Biochemist: The target is Group 1 hemoglobin glbN, with this sequence: MTQSVTSIPEDTPVQPASDDSLFARLGGIYGISAAVDNLVDRLYVNGAANANPKVDEFHQQQGHAGFKFLVTAWSIEETGGPKIYPGRDMRESHAHLSVTEREFDIVATEIKTSLYQLNVPEREFDEFMELIESYRSMVVAPEHRHAAE

The starting minibinder is: SSKSIKEQLLDVILKFIRKELEKTKKVKDEEKKIEKLKEVYELIKEASFNNEKLRFLLLEFFIEELKNRKFKVKKSELKEVYEEYEKLKKKRKR

Modelled complex:
Amino acid sequence: MTQSVTSIPEDTPVQPASDDSLFARLGGIYGISAAVDNLVDRLYVNGAANANPKVDEFHQQQGHAGFKFLVTAWSIEETGGPKIYPGRDMRESHAHLSVTEREFDIVATEIKTSLYQLNVPEREFDEFMELIESYRSMVVAPEHRHAAE
Amino acid sequence: SSKSIKEQLLDVILKFIRKELEKTKKVKDEEKKIEKLKEVYELIKEASFNNEKLRFLLLEFFIEELKNRKFKVKKSELKEVYEEYEKLKKKRKR
Repeated sequence: MTQSVTSIPEDTPVQPASDDSLFARLGGIYGISAAVDNLVDRLYVNGAANANPKVDEFHQQQGHAGFKFLVTAWSIEETGGPKIYPGRDMRESHAHLSVTEREFDIVATEIKTSLYQLNVPEREFDEFMELIESYRSMVVAPEHRHAAE
Repeated sequence: SSKSIKEQLLDVILKFIRKELEKTKKVKDEEKKIEKLKEVYELIKEASFNNEKLRFLLLEFFIEELKNRKFKVKKSELKEVYEEYEKLKKKRKR
């Protein structure tokens, strides 16, 4: 999978998002960055998430500012904004973390908390959380998936 | 806002850098402080990717912030930062 070469292109036009996109309704670049700023600060100190030693190692080595940029860029792109995300897809970026269903739920709860704290309206909250849930099967490690789901 | 998408993205990147530097200034362990400054350089590389104009702008901002906040860091401790900055600076003189 090739990395995008258009993260913040010097002179390449950024494709405009529609006014009705989830990206726009979440407050665009600034609104999404504020939510991610809040989220990452809490996530890095969440004891339940860091109980996974591979997640803990990632948090200790990956700086807050860099991770905030990556999550912000991902969220912008996934909600219909400019296609600026430079990182690996969700499957590739989580393949080595051995994430459990419970750990996915812990992170999803932190995301909800950030959306609540930033007063995101119910419609946009539900749409973003539906997007997050759609990635569960890519993020949770195959060895940890529930067989009788 | 009348700001372009590029200008808004720059605002966000600069915000994240400033906040990280504020936290890093308070770190007492000098070795850990240096590692956190190297993480700011990693952000700069990620955010700028192949855009040398943006990378130079972000590096210049970072170096100026280190001076303004009075970080006591030797250039040898951030060797890659200063080497890339000087390389890009030379290219822009042309």

Structural biologist: All structures and binding effects here are computational predictions rather than experimental measurements.

Biochemist: What does Val12His + Phe16Trp do in the binder's first helix?

Structural biologist: It brings a large predicted loss. Val12 originally rests against target Tyr30 and Ser33, and Phe16 against target Asp37, Ala65, Lys68 and Phe69. The variant cannot be placed reliably on the target. Both replacements are bulkier, so crowding is plausible, but neither can be blamed individually.

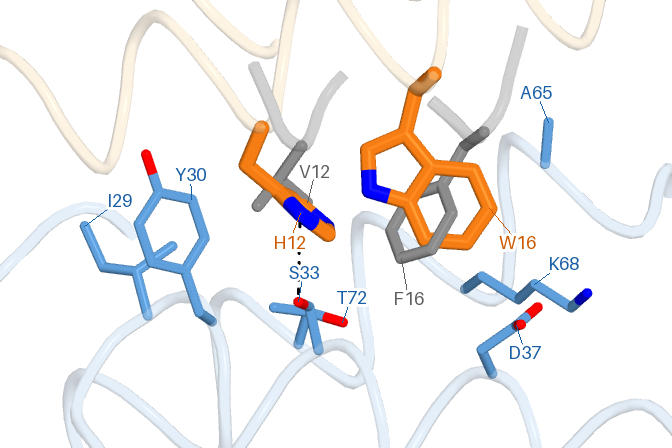
Val12His + Phe16Trp near target Tyr30, Ser33, Asp37 and Lys68, with old side chains gray, new ones orange and target residues blue. Dashes in these pictures mark polar contacts in a single prediction; the text follows the consensus of the predictions, so the two can differ.

Biochemist: How about Phe49Tyr, in the loop after the second helix?

Structural biologist: The prediction is essentially unchanged. Phe49 lies against target Ser4 and Val5, whereas tyrosine finds no lasting partner. The binder shifts and loses some contact with target Ile8 and Glu10. Apparently the original ring's contacts are dispensable. The starting design remains the running best.

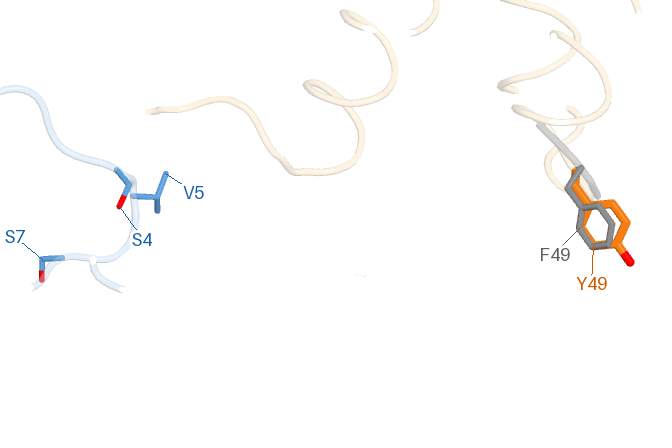
Phe49Tyr beside target Ser4, Val5 and Ser7.

Biochemist: And reversing a charge in the first helix with Glu20Lys?

Structural biologist: That comes out behind in the prediction. Either side chain touches target Ala65, but binder Phe16 loses that residue, and contacts with target Ile8 and Glu10 lapse. Positive charge may be unwelcome in a region that already holds target Lys68, though no direct repulsion appears.

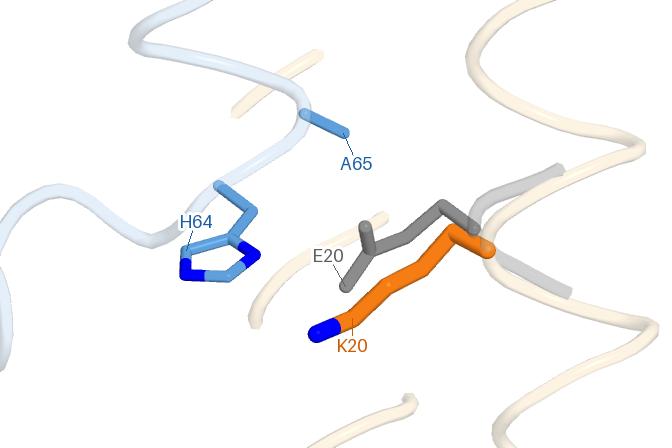
Glu20Lys near target His64 and Ala65.

Biochemist: What happens with Phe16Asp?

Structural biologist: It is predicted to diminish binding sharply. The ring that spans target Asp37, Ala65, Lys68 and Phe69 is gone, and no dependable binding arrangement emerges. Aspartate probably covers too little of this surface while bringing negative charge close to target Asp37. This single substitution shows how much the modelled interface depends on Phe16.

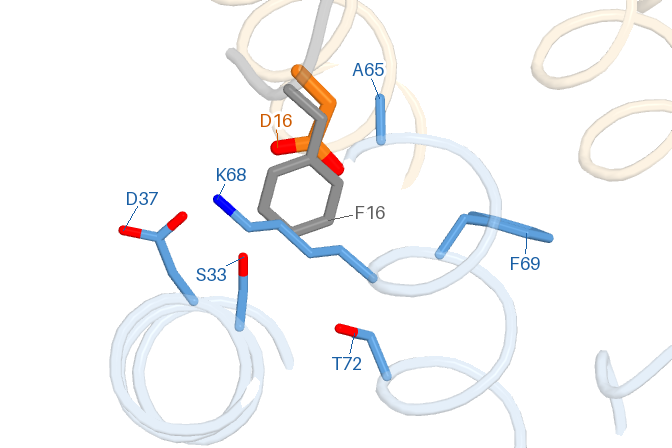
Phe16Asp among target Asp37, Ala65, Lys68 and Phe69.

Biochemist: How does Lys19Arg + Phe49Trp fare?

Structural biologist: The pair gives a predicted loss. Arginine keeps the lysine's salt bridge to target Asp37 and adds one to target Asp41, while still sitting near the like charge of target Lys68. Tryptophan fails to hold the loop's contacts, and the first helix loses packing against target Ile8 and Val14. An extra salt bridge does not guarantee a better variant, though either substitution could be responsible.

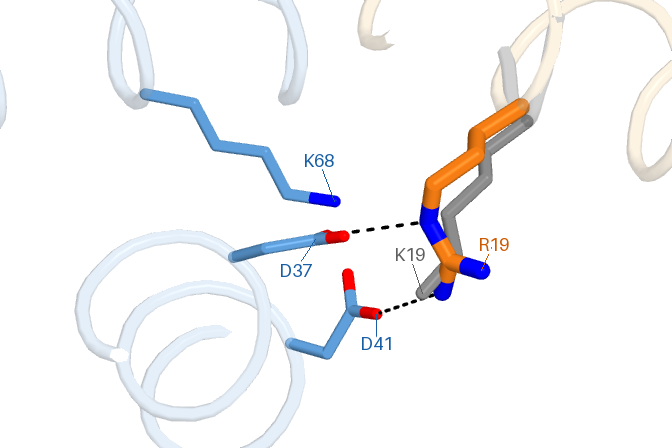
Lys19Arg near target Asp37, Asp41 and Lys68.

Biochemist: What about Glu20Gln?

Structural biologist: It comes out level with the running best. Glutamine touches target Ala65 as glutamate does, so the negative charge seems unnecessary. Binder Phe16 loses Ala65 here too, which suggests that this lapse alone does not explain the result with lysine.

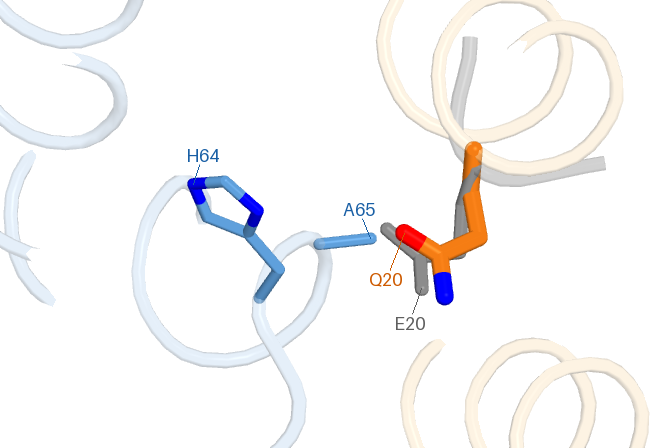
Glu20Gln beside target His64 and Ala65.

Biochemist: What does Glu46Leu do in the second helix?

Structural biologist: It is predicted to boost binding. Glutamate touches only target Leu70, while leucine also reaches target Gly66 and Phe69. That patch is nonpolar, so a hydrocarbon side chain probably covers it without the cost of stripping water from a carboxylate. Although binder Lys6 loses contact with target Glu10, this variant becomes the running best.

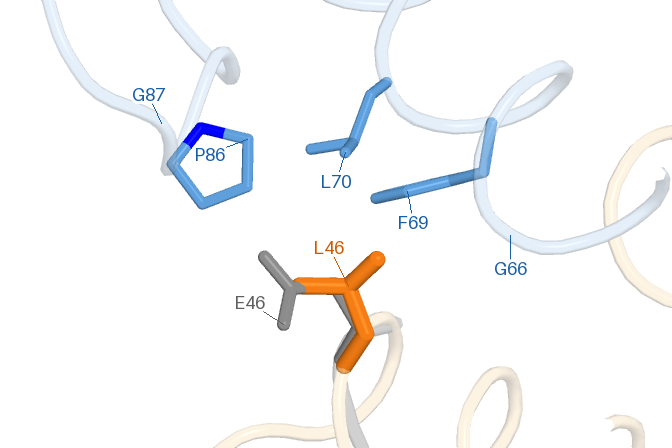
Glu46Leu near target Gly66, Phe69 and Leu70.

Biochemist: With Leu46 in place, what comes of Gln8His + Glu20Lys?

Structural biologist: It falls far behind in the prediction. Gln8 normally lies against target Ile29 and Tyr30, and Glu20 against target Ala65, but the variant has no trustworthy placement. A rigid imidazole may fit less well than flexible glutamine. However, Glu20Lys is unfavorable on its own, so histidine's share is uncertain.

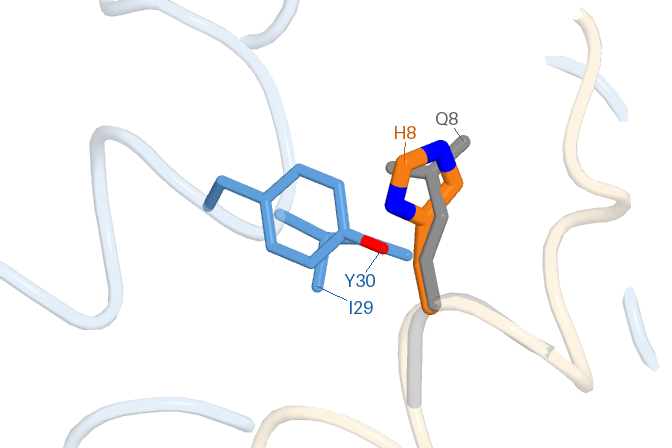
Gln8His near target Ile29 and Tyr30, with the variant laid onto the earlier design's pose.

Biochemist: And Ile5Glu + Phe49Pro?

Structural biologist: Together they yield a predicted gain and become the running best. Glu5 keeps the isoleucine's contacts with target Ile29 and Pro82 but gives up target Val14. Phe49 has no stable partner in the Leu46 design, whereas proline meets target Thr6. Proline may stiffen the loop, and glutamate can suit the start of a helix, but the credit cannot be divided.

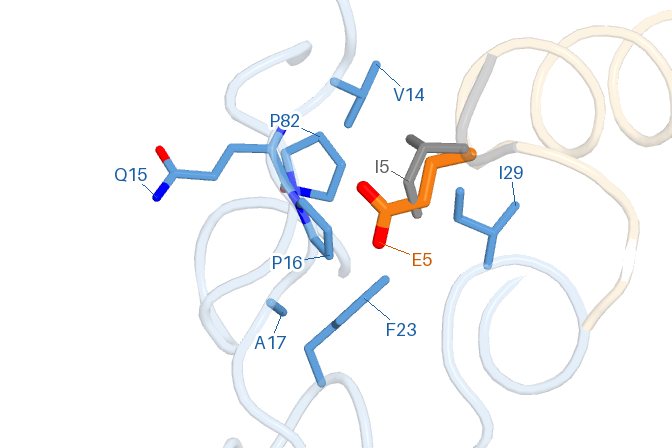
Ile5Glu near target Val14, Ile29 and Pro82.

Biochemist: From there, what about Glu5Asp + Lys53Met?

Structural biologist: The predicted loss is large. Asp5 still touches target Ile29 and Pro82, but Met53, in the third helix, drops the lysine's contact with target Glu10. The binder shifts, its Lys6 and Leu9 leave target Ile8, and its Ala47 backbone loses a hydrogen bond to target Ser7. A weaker hold on the target's N-terminal stretch may be the cause, whichever substitution triggers it.

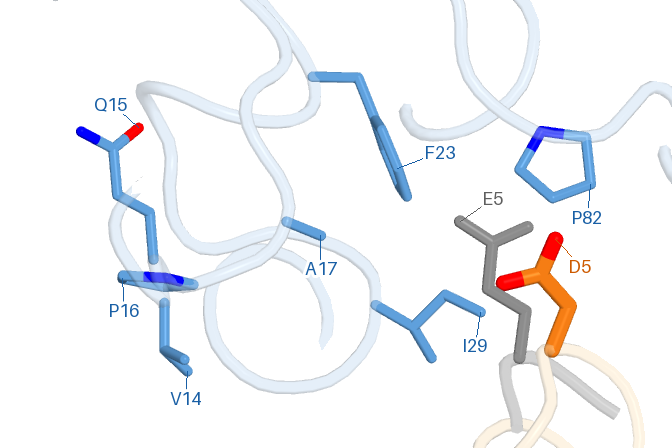
Glu5Asp near target Ile29 and Pro82.

Biochemist: How does Glu5Met + Asn51Lys compare?

Structural biologist: It ties with the running best in the prediction and is not kept. Methionine adds target Phe23 to the contacts at position 5. In the loop, lysine forfeits the asparagine's contact with target Thr6 and its hydrogen bond to the target Ile8 backbone. The binder shifts, again loosening around target Ser7 and Ile8, while its Lys19 gains a salt bridge to target Asp41. These changes may offset one another.

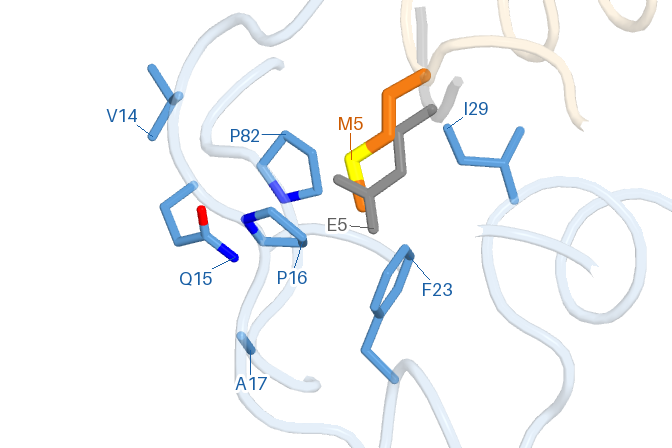
Glu5Met near target Phe23, Ile29 and Pro82.

Biochemist: What about Ile13Ala + Leu43Phe?

Structural biologist: That variant comes out behind in the prediction. Ile13 and Leu43 both touch target Phe69, from the first and second helices. Alanine no longer reaches it, and phenylalanine merely retains the leucine's contacts with target Ala65, Gly66 and Phe69. Despite small gains elsewhere, the hydrogen bond to target Ser7 also goes. Extra bulk on one helix apparently fails to replace packing lost from the other.

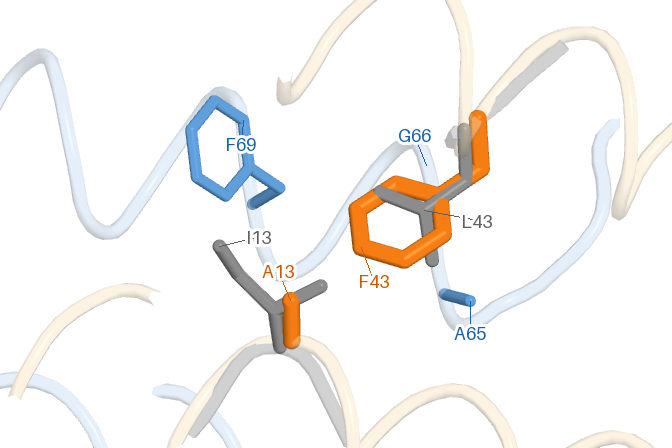
Ile13Ala + Leu43Phe around target Ala65, Gly66 and Phe69, with the old binder laid onto the new pose.

Biochemist: And Lys6Phe + Asp11Lys, both in the first helix?

Structural biologist: They are predicted to diminish binding. Phe6 still touches target Ile8 but cannot form the salt bridge that Lys6 makes with target Glu10 in the running best. Lys11 stays against target Tyr30 without the aspartate's hydrogen bond, and the binder shifts. Both positions keep contact yet lose a polar interaction, and either loss could matter.

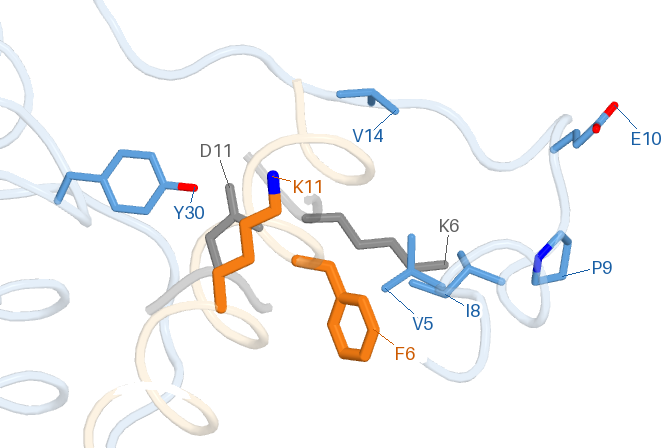
Lys6Phe + Asp11Lys near target Ile8, Glu10 and Tyr30.

Biochemist: What does Lys15Ile do?

Structural biologist: The result is a predicted loss. Lysine donates a hydrogen bond to target Ser33, while isoleucine presses against target Tyr30 and Ser33. The binder shifts, and its Val12 gains contacts, but its Glu5, Lys6 and Gln8 lose target Ile29, Ile8 and Tyr30, respectively. The new nonpolar contact may draw the helix out of a better position.

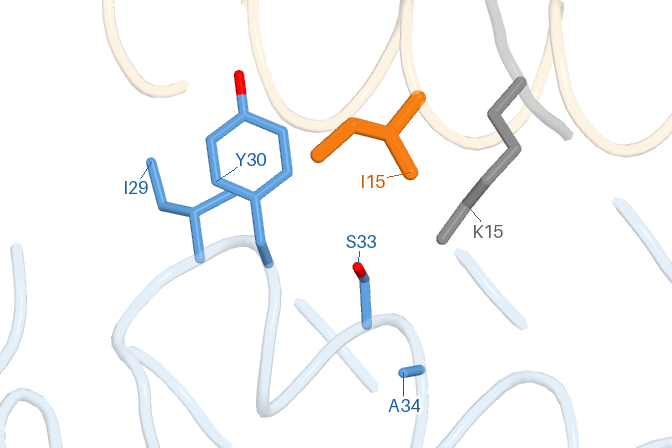
Lys15Ile beside target Tyr30 and Ser33.

Biochemist: How about Ile13Tyr + Lys19His?

Structural biologist: It lands far behind in the prediction. Tyrosine keeps the contact with target Phe69, but histidine only grazes target Asp37 and Lys68, and the salt bridge to Asp37 disappears. Binder Phe16 loses Asp37 as well. Shorter and mostly neutral, histidine is probably a poor substitute for lysine, although the tyrosine's bulk may contribute.

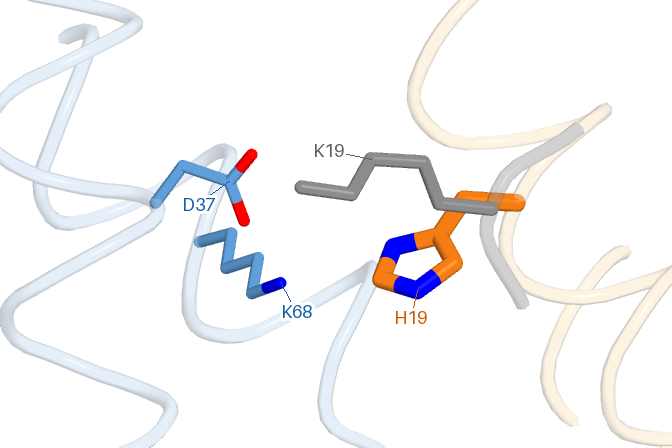
Lys19His near target Asp37 and Lys68.

Biochemist: And Leu10Arg, in the same helix?

Structural biologist: Predicted binding holds steady. Leucine only brushes target Ile8, and arginine has no persistent partner. The position seems peripheral enough to tolerate a charge, but Leu10 stays in the running best.

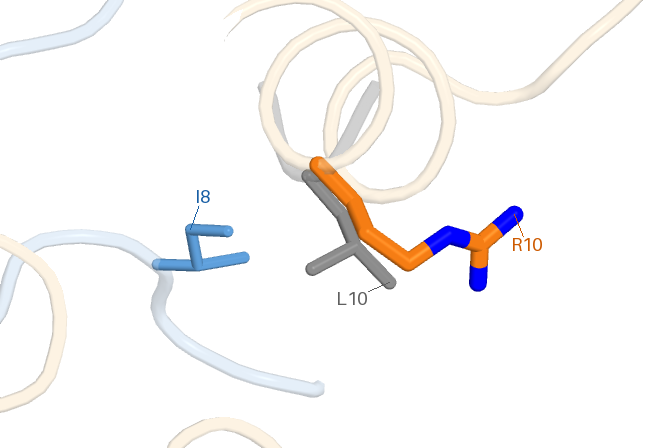
Leu10Arg near target Ile8.

Biochemist: What comes of Ile17Met + Glu20Ser?

Structural biologist: This pair comes out ahead in the prediction and becomes the running best. Neither residue at position 17 engages the target consistently, serine has only a faint contact with target Ala65 where glutamate has a clear one, and binder Leu54 loses target Ile8. The contacts do not explain the gain, and neither substitution is tested alone.

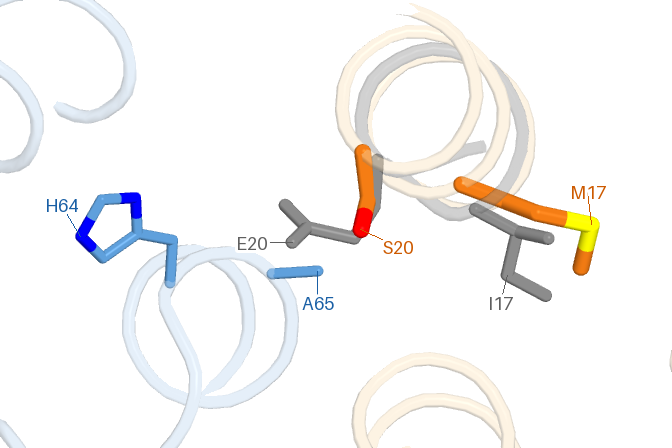
Ile17Met + Glu20Ser near target His64 and Ala65.

Biochemist: What about Lys15Thr?

Structural biologist: There is no appreciable predicted change, and Lys15 is retained. Threonine gives up the hydrogen bond to target Ser33 without finding another partner, while binder Lys19 is no longer close to the like charge of target Lys68. The hydrogen bond thus looks expendable, so isoleucine's loss more likely reflects the shift that accompanies it.

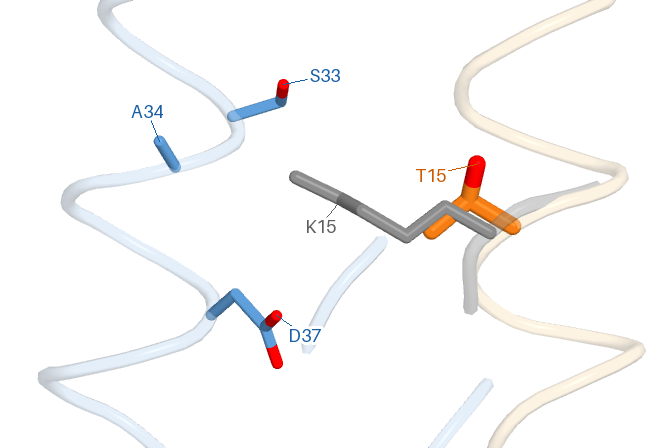
Lys15Thr near target Ser33, Ala34 and Asp37.

Biochemist: Which design is best overall?

Structural biologist: The one carrying Ile5Glu + Ile17Met + Glu20Ser + Glu46Leu + Phe49Pro. It comes out far ahead of the start in the prediction, with a confidently modelled interface. Its sequence is: SSKSEKEQLLDVILKFMRKSLEKTKKVKDEEKKIEKLKEVYELIKLASPNNEKLRFLLLEFFIEELKNRKFKVKKSELKEVYEEYEKLKKKRKR

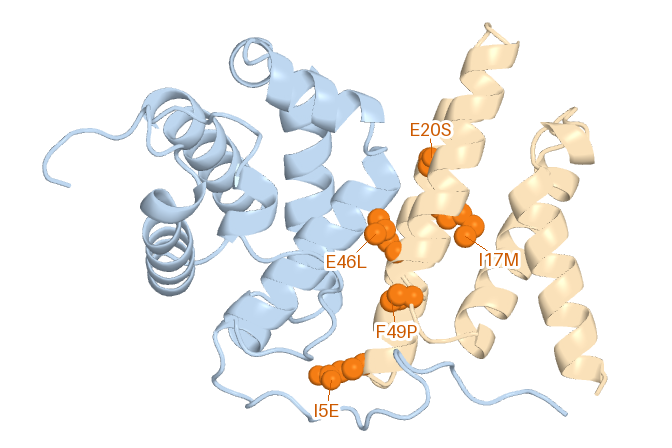
The final complex, with the target pale blue, the binder pale orange and side chains that differ from the start as orange spheres.

Biochemist: What does this target want from a binder?

Structural biologist: The predictions favor nonpolar coverage of the target surface from Ala65 to Leu70. Binder Ile13, Phe16, Leu43 and Ala47 gather around target Phe69, and Leu46 covers target Gly66 and Leu70. The clearest evidence supports phenylalanine at 16 and leucine at 46.

Along the first helix, they favor keeping Gln8 and compact Val12 against target Tyr30, with Asp11 hydrogen-bonding to it, and the long, positive Lys19 paired with target Asp37. Support for these comes only from combined substitutions. Binder Lys23 also pairs with target Asp41, and Leu9 meets target Ile8 and Ile84, though neither is varied. Glu5 with Pro49, and Met17 with Ser20, are favored as pairs, while positions 10 and 49 tolerate some variety.

The predictions argue against aspartate at 16, lysine at 20 and isoleucine at 15, and more tentatively against enlarging positions 12 and 16 together or giving up the salt bridge at 19. Added contacts seem worthwhile only when the rest of the binder stays well seated.